# Designing a minibinder against a Bacillaceae pullulanase

The target is a protein from Bacillaceae annotated as a pullulanase, and the sequence used here may be only one domain of it.

Target sequence: MNITEYTVEQIKDPTGILQGDRFEFFLTIEWDEEDELAAEENLQLKVLFYIDEKESKILDYHFYNSLDNKYLDFGLEDEELLELNTFCNKHYMEQEVEE

The binder is a helical protein of 94 residues.

Starting design: SEKERRRIYREYVKMLIRLAKEEAKKGEKYSRIHVYLEALMKLLIILAEDDEELYEKFVAIAKDFVKKSGSPEFRRKVEDWIRDLEELFKRLPQ

The two are predicted to dock like this:
């Protein structure tokens, strides 16, 4: 998979009880033509990324149509999740643009 | 104090249930529901109180969300956790 655009936003635990930091990535991905996902127009992926001092991991994800904001019931393979974790680990600090 | 901490945690549980229900109605911010559910699971275990109404609200939200989650690992975690909570609830002093 080829991630062509992304944004990131930190999601705070309003209680402070949870360990680690959590970030929601909004991804636009170019899928291989053979993939069923390539036929979905306006498809985006929301990824819930976790990181602390010891590890990083993908906690959850949701496919959705960016025009109507409806969620779609697609899944990712383990290899794709590993690629996402690597990507998110590289980019999670890029969440804000000052204006 | 421990007493004061538990009171604050009870308020957190009520707040997280409200926030999760609000997000579930919209259907737009499922990642936030995930975070709220994780915090709820931790707080309910810490409190270990016999509050059937709160457990029922949590279970309803969790079951609805788990069907929409893209993560099989999280789905299993939530299902196992609901089972553990039900066992804990049966063991609490009457």
């Amino acid at each position: 998979m080829n991630i062509t655009e992304y944004t990131v936003e930190q999601i705070k635990d309003p209680t402070g009880i949870l360990q680690g930091d959590r970030f929601e990535f909004f991804l636009t991905i170019e899928w291989d033509e053979e993939d069923e996902l390539a036929a979905e127009e306006n498809l985006q992926l929301k990824v819930l990324f976790y990181i602390d001092e010891k590890e990083s991991k993908i906690l959850d994800y949701h496919f959705y149509n960016s025009l109507d904001n409806k969620y779609l019931d697609f899944g990712l393979e383990d290899e794709e999740l590993l690629e996402l974790n690597t990507f998110c680990n590289k980019h999670y600090m890029e969440q804000e643009v000052e204006e | 104090s421990e007493k004061e901490r538990r009171r604050i945690y009870r308020e957190y549980v009520k707040m997280l249930i409200r926030l999760a229900k609000e997000e579930a109605k919209k259907g737009e911010k499922y990642s936030r529901i995930h975070v709220y559910l994780e915090a709820l699971m931790k707080l309910l275990i810490i409190l270990a109180e016999d509050d059937e109404e709160l457990y029922e609200k949590f279970v309803a939200i969790a079951k609805d969300f788990v069907k929409k989650s893209g993560s099989p690992e999280f789905r299993r975690k939530v299902e196992d956790w609901i089972r553990d909570l039900e066992e804990l609830f049966k063991r609490l002093p009457q």

The target site combines strands, bearing E24, K46, L48 and D60, with a loop running from I11 to Q19. The starting binder meets it mainly through helices 1 and 2. All structures and outcomes here come from computation, and none from measurement. Each variant is made from the running best and compared with it, and every change is to the binder.

## Helices 1 and 2

Problem: Binder L16, in helix 1, rests on target P14 and T15, while S31, in helix 2, hydrogen-bonds to target E24. Which way does L16E/S31V move predicted binding?

Solution: Sharply downward, and the starting design stays. No reliable pose emerges, so new contacts cannot be read. Charging a hydrophobic contact and removing a hydrogen-bonding hydroxyl could each be responsible.

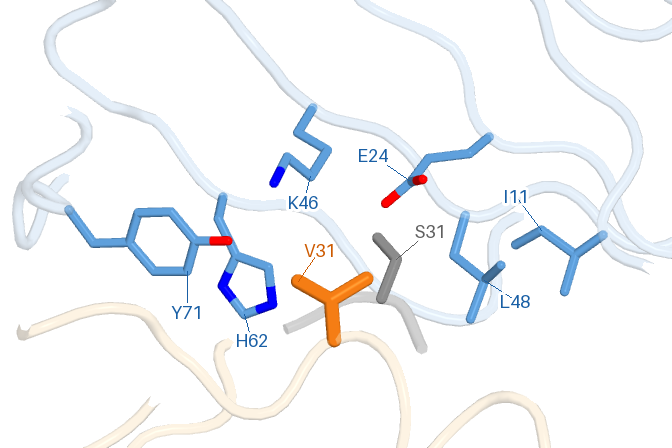
S31V is shown with the old side chain gray, the new one orange, and target residues including E24, K46 and L48 blue. Only one of the repeated predictions is pictured each time, with dashes for its possible hydrogen bonds; some don't hold up in repeat predictions, and the text doesn't count them.

Problem: In binder helix 1, V13 has no stable target contact and M15 leans on target P14. Is V13A/M15E predicted to outperform the running best?

Solution: Yes, predicted binding improves, and this variant becomes the running best. Neither new side chain holds a target contact, but binder P72 and R75, in helix 4, now reach target D73 and Y71. The benefit may come from how the binder settles, and neither change can be credited alone.

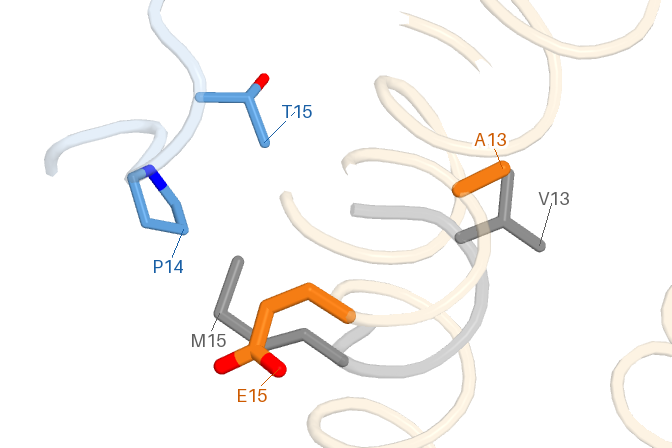
V13A/M15E is shown with target P14 and T15.

Problem: In binder helix 2, A39 touches target L18, and K42 lies against target I17 and hydrogen-bonds to its backbone. Does A39I/K42R cost any predicted binding?

Solution: Yes, some is lost, and the pair is dropped. I39 touches target D13, T15 and L18, while R42 touches I17 and L18 without the hydrogen bond. The pose shifts and binder L16, V35 and Y36 lose loop contacts, suggesting that the added bulk crowds the loop.

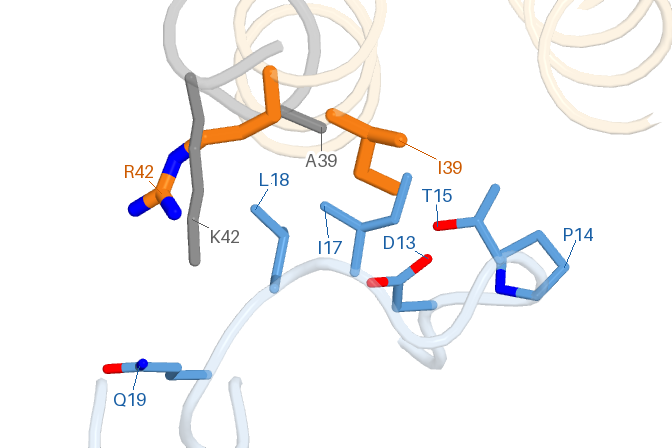
A39I/K42R is shown with target D13, T15, I17 and L18.

Problem: Neither E15 in binder helix 1 nor D51 in a binder loop holds a target contact. Does E15M/D51N lose predicted affinity?

Solution: Yes, the computed affinity falls, so E15 and D51 stay. M15 regains target P14 and N51 makes no lasting contact, but binder G70 lets go of target D60, and R75 of Y71 and D73. Methionine may favor a seating that suits helix 4 less, though D51N could also contribute.

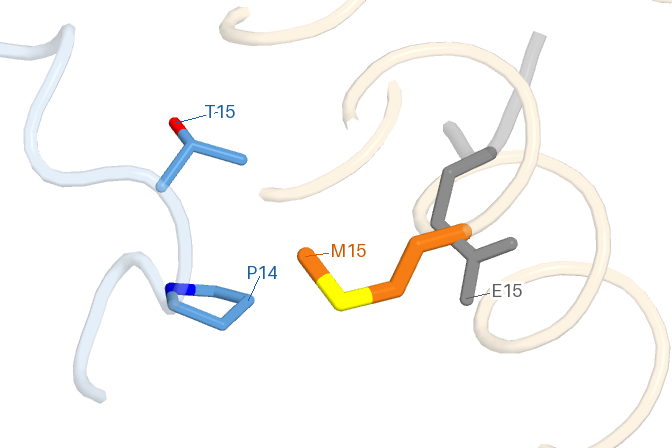
E15M is shown with target P14 and T15.

Problem: Binder Y12, in helix 1, lies against target T15. In which direction does Y12K shift predicted binding?

Solution: Strongly upward, making this variant the running best. K12 keeps the T15 contact and hydrogen-bonds to its backbone. Binder E28, Y30 and S31 also gain contacts with target K46, H62 and E24, respectively. A flexible polar chain may fit beside the loop more easily than an aromatic ring, letting the rest of the binder settle.

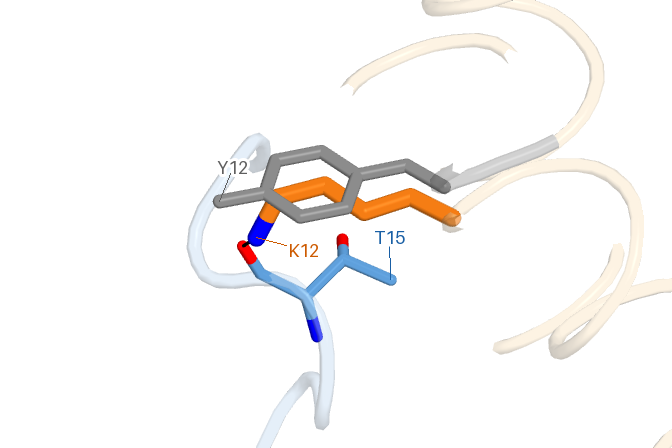
Y12K is shown with target T15.

## Helix 4, the loop before it, and helix 2

Problem: The backbone of binder loop residue G70 hydrogen-bonds to target D60 and Y61, and F74, in helix 4, grazes target D60 and H62. Is G70R/F74R expected to beat the running best?

Solution: No, it is predicted to do far worse and is discarded. R74 forms a salt bridge with D60, but R70 touches target Y71 in place of the backbone bonds. Glycine may allow a close approach that arginine prevents, although losing the F74 ring could matter too.

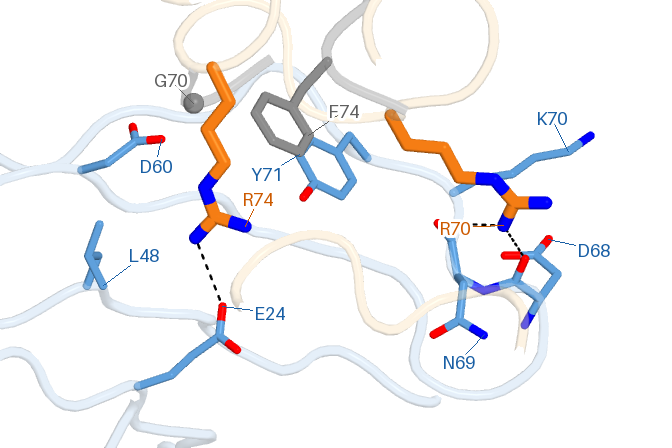
G70R/F74R is shown near target D60 and Y71, with the old binder laid onto the new pose.

Problem: Binder V35, in helix 2, nestles among target I11, D13, R22 and L48, and R76, in helix 4, forms a salt bridge with target D73. Does V35I/R76H carry a predicted cost in binding?

Solution: Yes, a large one, and the pair is set aside. I35 keeps the same neighbors, H76 loses D73, and binder G70 loses its bonds to target D60 and Y61. This variant alone cannot separate the two changes.

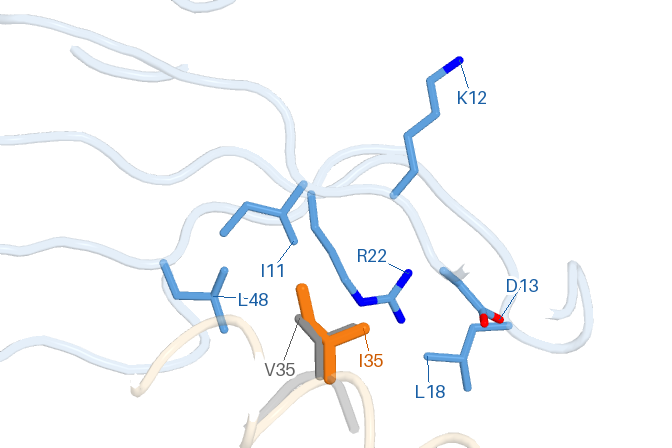
V35I is shown with target I11, D13, R22 and L48.

Problem: Binder L43, in helix 2, rests on target I17. Does L43Y reduce predicted affinity?

Solution: Yes, the modelled loss is large, so L43 stays. Y43 keeps I17 and adds hydrogen bonds to target T15, yet binder S31 leaves target L48 and R75 loses its bond to target H62. The larger ring probably disturbs the wider fit, outweighing its local gains.

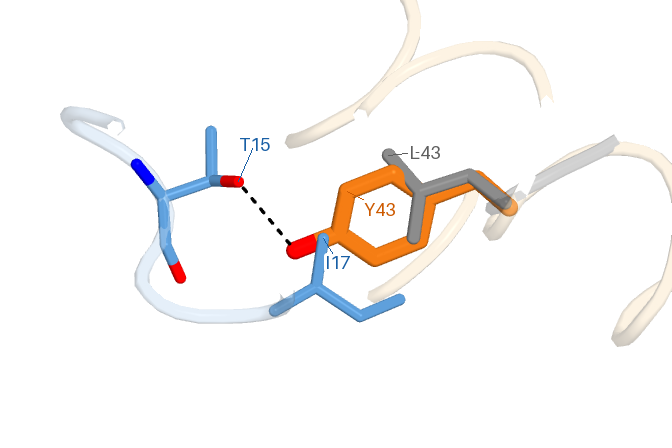
L43Y is shown with target T15 and I17.

Problem: Binder Y36, in helix 2, sits against target P14. Does Y36Q send predicted binding up or down?

Solution: Neither to any real degree, and Y36 is retained. Q36 has no lasting target contact. Aromatic rings often pair well with proline, but this pairing appears dispensable.

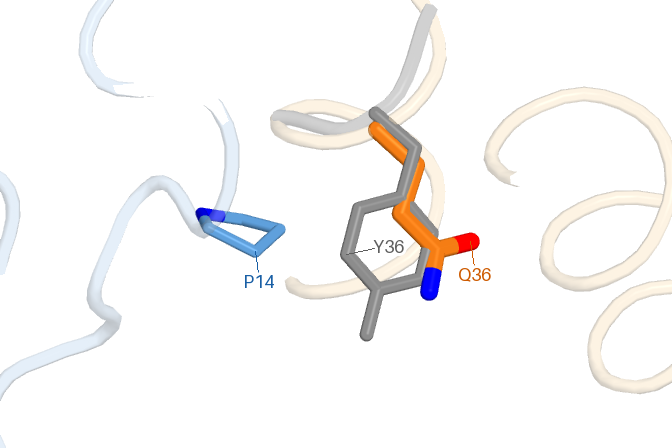
Y36Q is shown with target P14.

Problem: Binder V35 contacts target I11, D13, R22 and L48. Is V35I by itself predicted to outperform the running best?

Solution: No, its predicted binding is much poorer, and V35 stays. I35 touches the same residues, but binder G70 again loses target D60 and Y61. The pocket seems so snug that an extra methylene group props the binder away elsewhere.

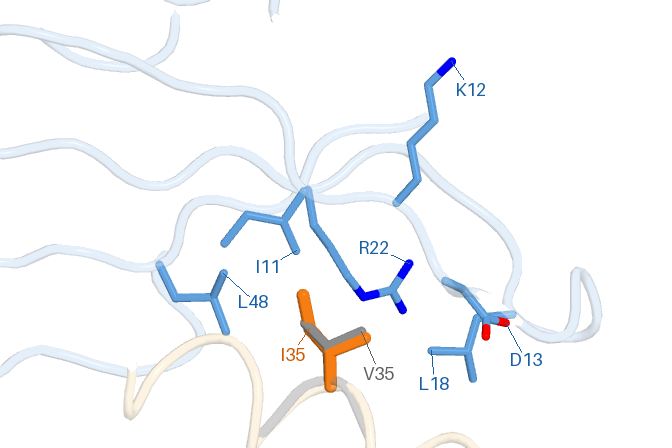
V35I alone is shown with target I11, D13, R22 and L48.

Problem: Binder K42 touches target I17 and hydrogen-bonds to its backbone. Does the charge reversal K42E cost any predicted binding?

Solution: No, predicted binding holds, and the running best is unchanged. E42 only brushes I17, so neither the hydrogen bond nor the positive charge seems essential.

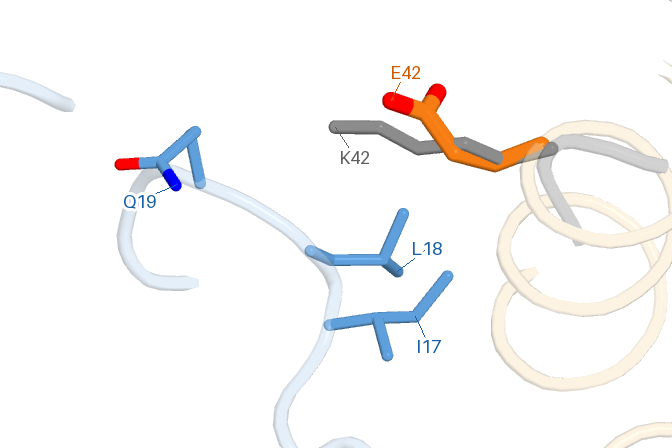
K42E is shown with target I17, L18 and Q19.

Problem: The backbone of binder loop residue E28 hydrogen-bonds to target K46 and Y71, while S31 bonds to target E24 and touches L48. Does E28K/S31D lose predicted affinity?

Solution: Yes, the computed drop is steep, and the pair is rejected. K28 holds no target contact, and D31 places a negative charge beside E24. Repulsion is plausible, but the lost backbone bonds may share the blame.

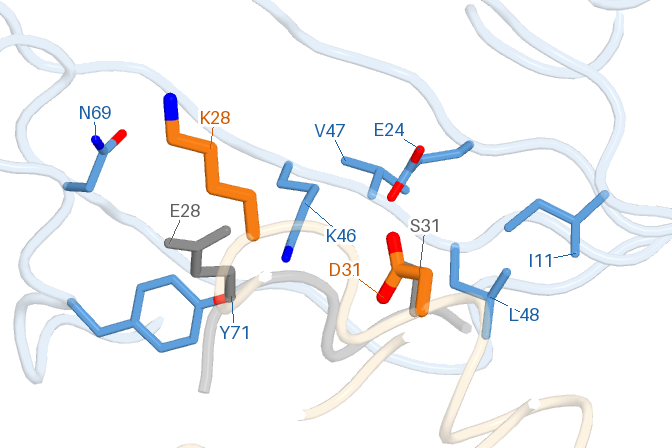
E28K/S31D is shown with target E24, K46, L48 and Y71.

## Helix 1 beside the target loop

Problem: Binder K12 touches target T15 and hydrogen-bonds to its backbone. Which way does K12E move predicted binding?

Solution: There is no clear movement, and K12 is kept. E12 still touches T15 but lacks the hydrogen bond. The gain from Y12K therefore probably owes more to replacing the ring than to lysine's charge or bond.

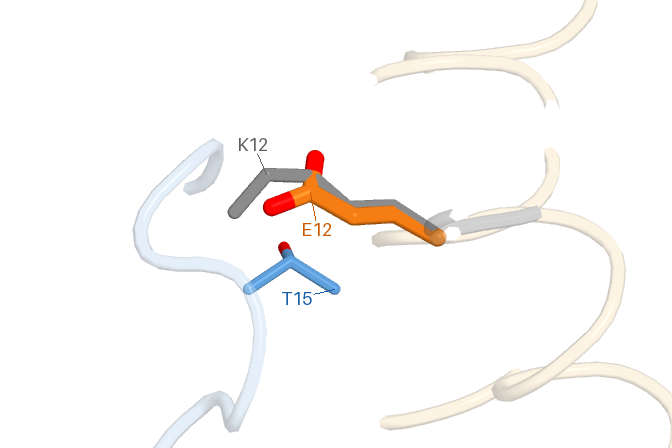
K12E is shown with target T15.

Problem: Binder Y9 lies against target I17. Is Y9F expected to outperform the running best?

Solution: No, predicted performance is on par, and Y9 remains. F9 only skims I17, suggesting that neither the hydroxyl nor close contact matters much here.

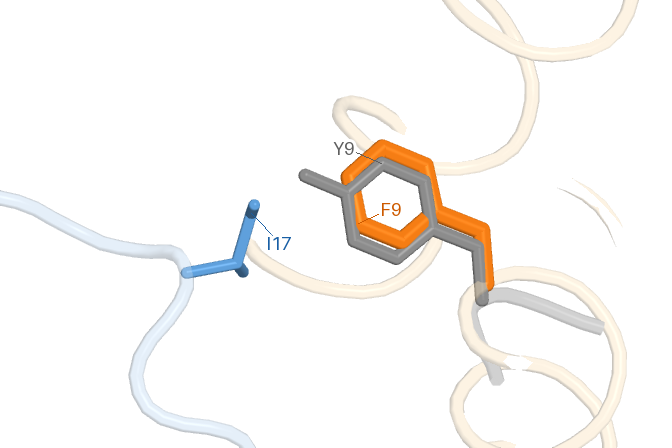
Y9F is shown with target I17.

## Helices 4 and 2 around the target strands

Problem: Binder R76 forms a salt bridge with target D73. Does R76H on its own cost any predicted binding?

Solution: Yes, a great deal, so R76 stays. H76 has no stable target contact, while binder H34 gains a hydrogen bond to target D60. The missing salt bridge is a tempting explanation, but a single replacement cannot establish it.

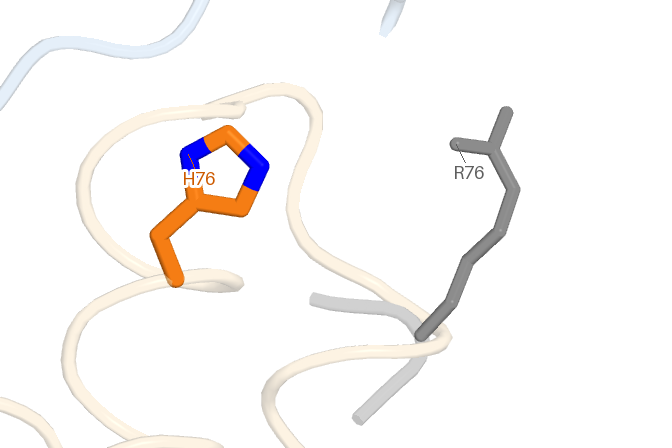
R76H is shown with the old binder laid onto the new pose and no target residue close enough to draw.

Problem: Binder E38, in helix 2, touches target L18 and forms a salt bridge with R22. Binder R75 lies against target H62 and Y71, hydrogen-bonds to H62 and the L72 backbone, and pairs with D73. Does E38V/R75S lose predicted affinity?

Solution: Yes, the modelled loss is severe, and neither change is kept. V38 retains only L18, and S75 holds no target contact. Both salt bridges vanish, so either change could be responsible.

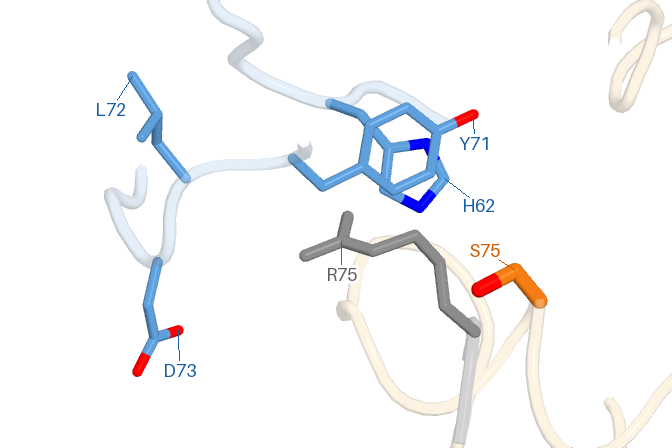
R75S is shown with target H62, Y71, L72 and D73.

Problem: Binder V35 fills the space among target I11, D13, R22 and L48. In which direction does V35T shift predicted binding?

Solution: It stays about level, and V35 is retained. T35 keeps every neighbor except L48. Threonine is polar but shaped like valine, so, taken with V35I, this suggests that size matters more here than hydrophobicity.

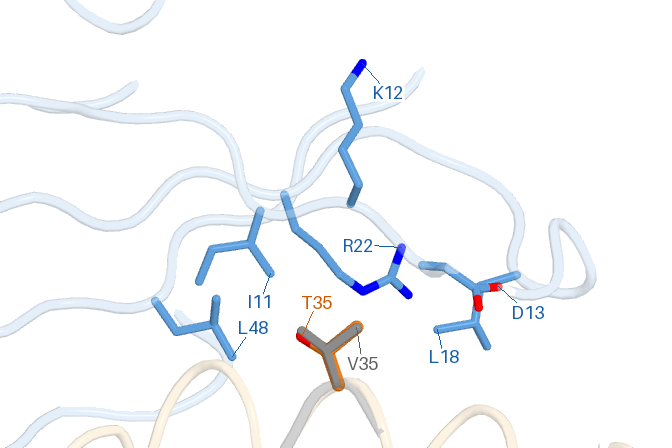
V35T is shown with target I11, D13, R22 and L48.

Problem: Binder R76 pairs with target D73. Is R76N predicted to beat the running best?

Solution: No, the two are about equal in predicted binding, and R76 stays. N76 also loses D73, so the salt bridge appears dispensable. The contacts do not explain why histidine fares so much worse.

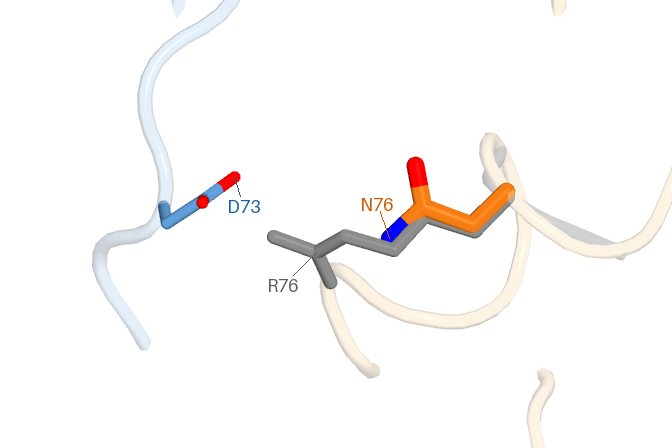
R76N is shown with target D73.

Problem: Binder R75 engages target H62, Y71, L72 and D73. Does R75H cost any predicted binding?

Solution: Yes, the computed loss is large, and R75 is kept. H75 retains only the Y71 contact. Histidine, shorter and usually neutral, probably cannot reproduce arginine's hydrogen bonds and salt bridge.

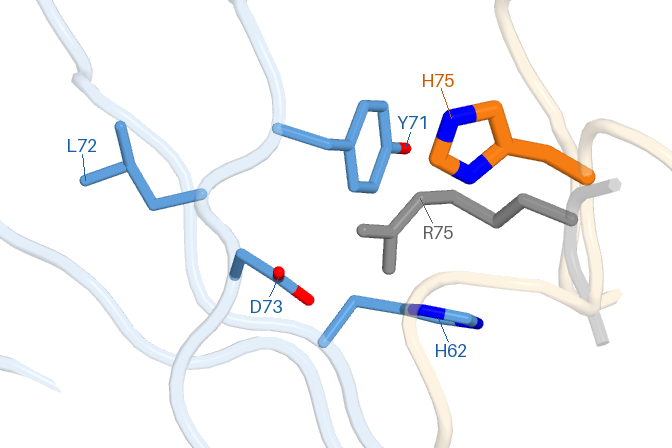
R75H is shown with target H62, Y71, L72 and D73.

## The whole interface

The overall best design carries Y12K/V13A/M15E. It is predicted to bind far better than the starting design, with a confidently modelled interface.

Final design: SEKERRRIYREKAKELIRLAKEEAKKGEKYSRIHVYLEALMKLLIILAEDDEELYEKFVAIAKDFVKKSGSPEFRRKVEDWIRDLEELFKRLPQ

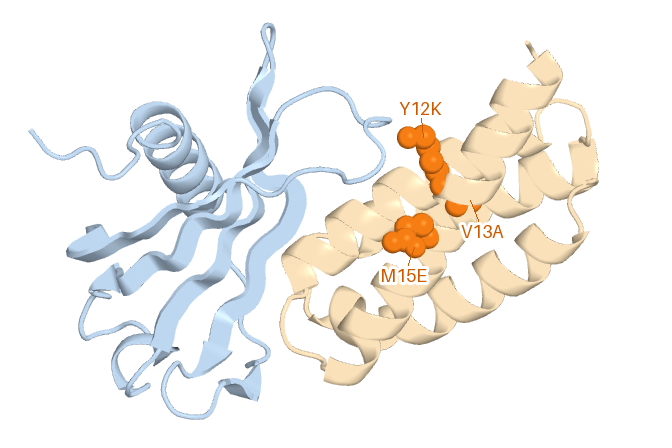
The final complex shows the target in pale blue, the binder in pale orange, and side chains that differ from the start as orange spheres.

The predictions favor arginine at binder position 75, spanning target H62 to D73, and a valine-sized side chain at 35, among target I11, D13, R22 and L48. Beside the target loop, they favor a flexible polar residue of either charge at binder position 12, and leucine over tyrosine at 43.

Paired changes give less certain support for binder A13 and E15, for S31 beside target E24, for E38 opposite target R22, for a small residue at 39, and for G70 against target D60 and Y61.

Binder positions 9, 36 and 42 tolerate the replacements tried, and 76 accepts asparagine. The predictions argue against histidine at 75 or 76, extra bulk at 35 or 43, and probably a negative charge facing target E24. New local contacts do not appear to repay a disturbed fit across the target's strands and loops.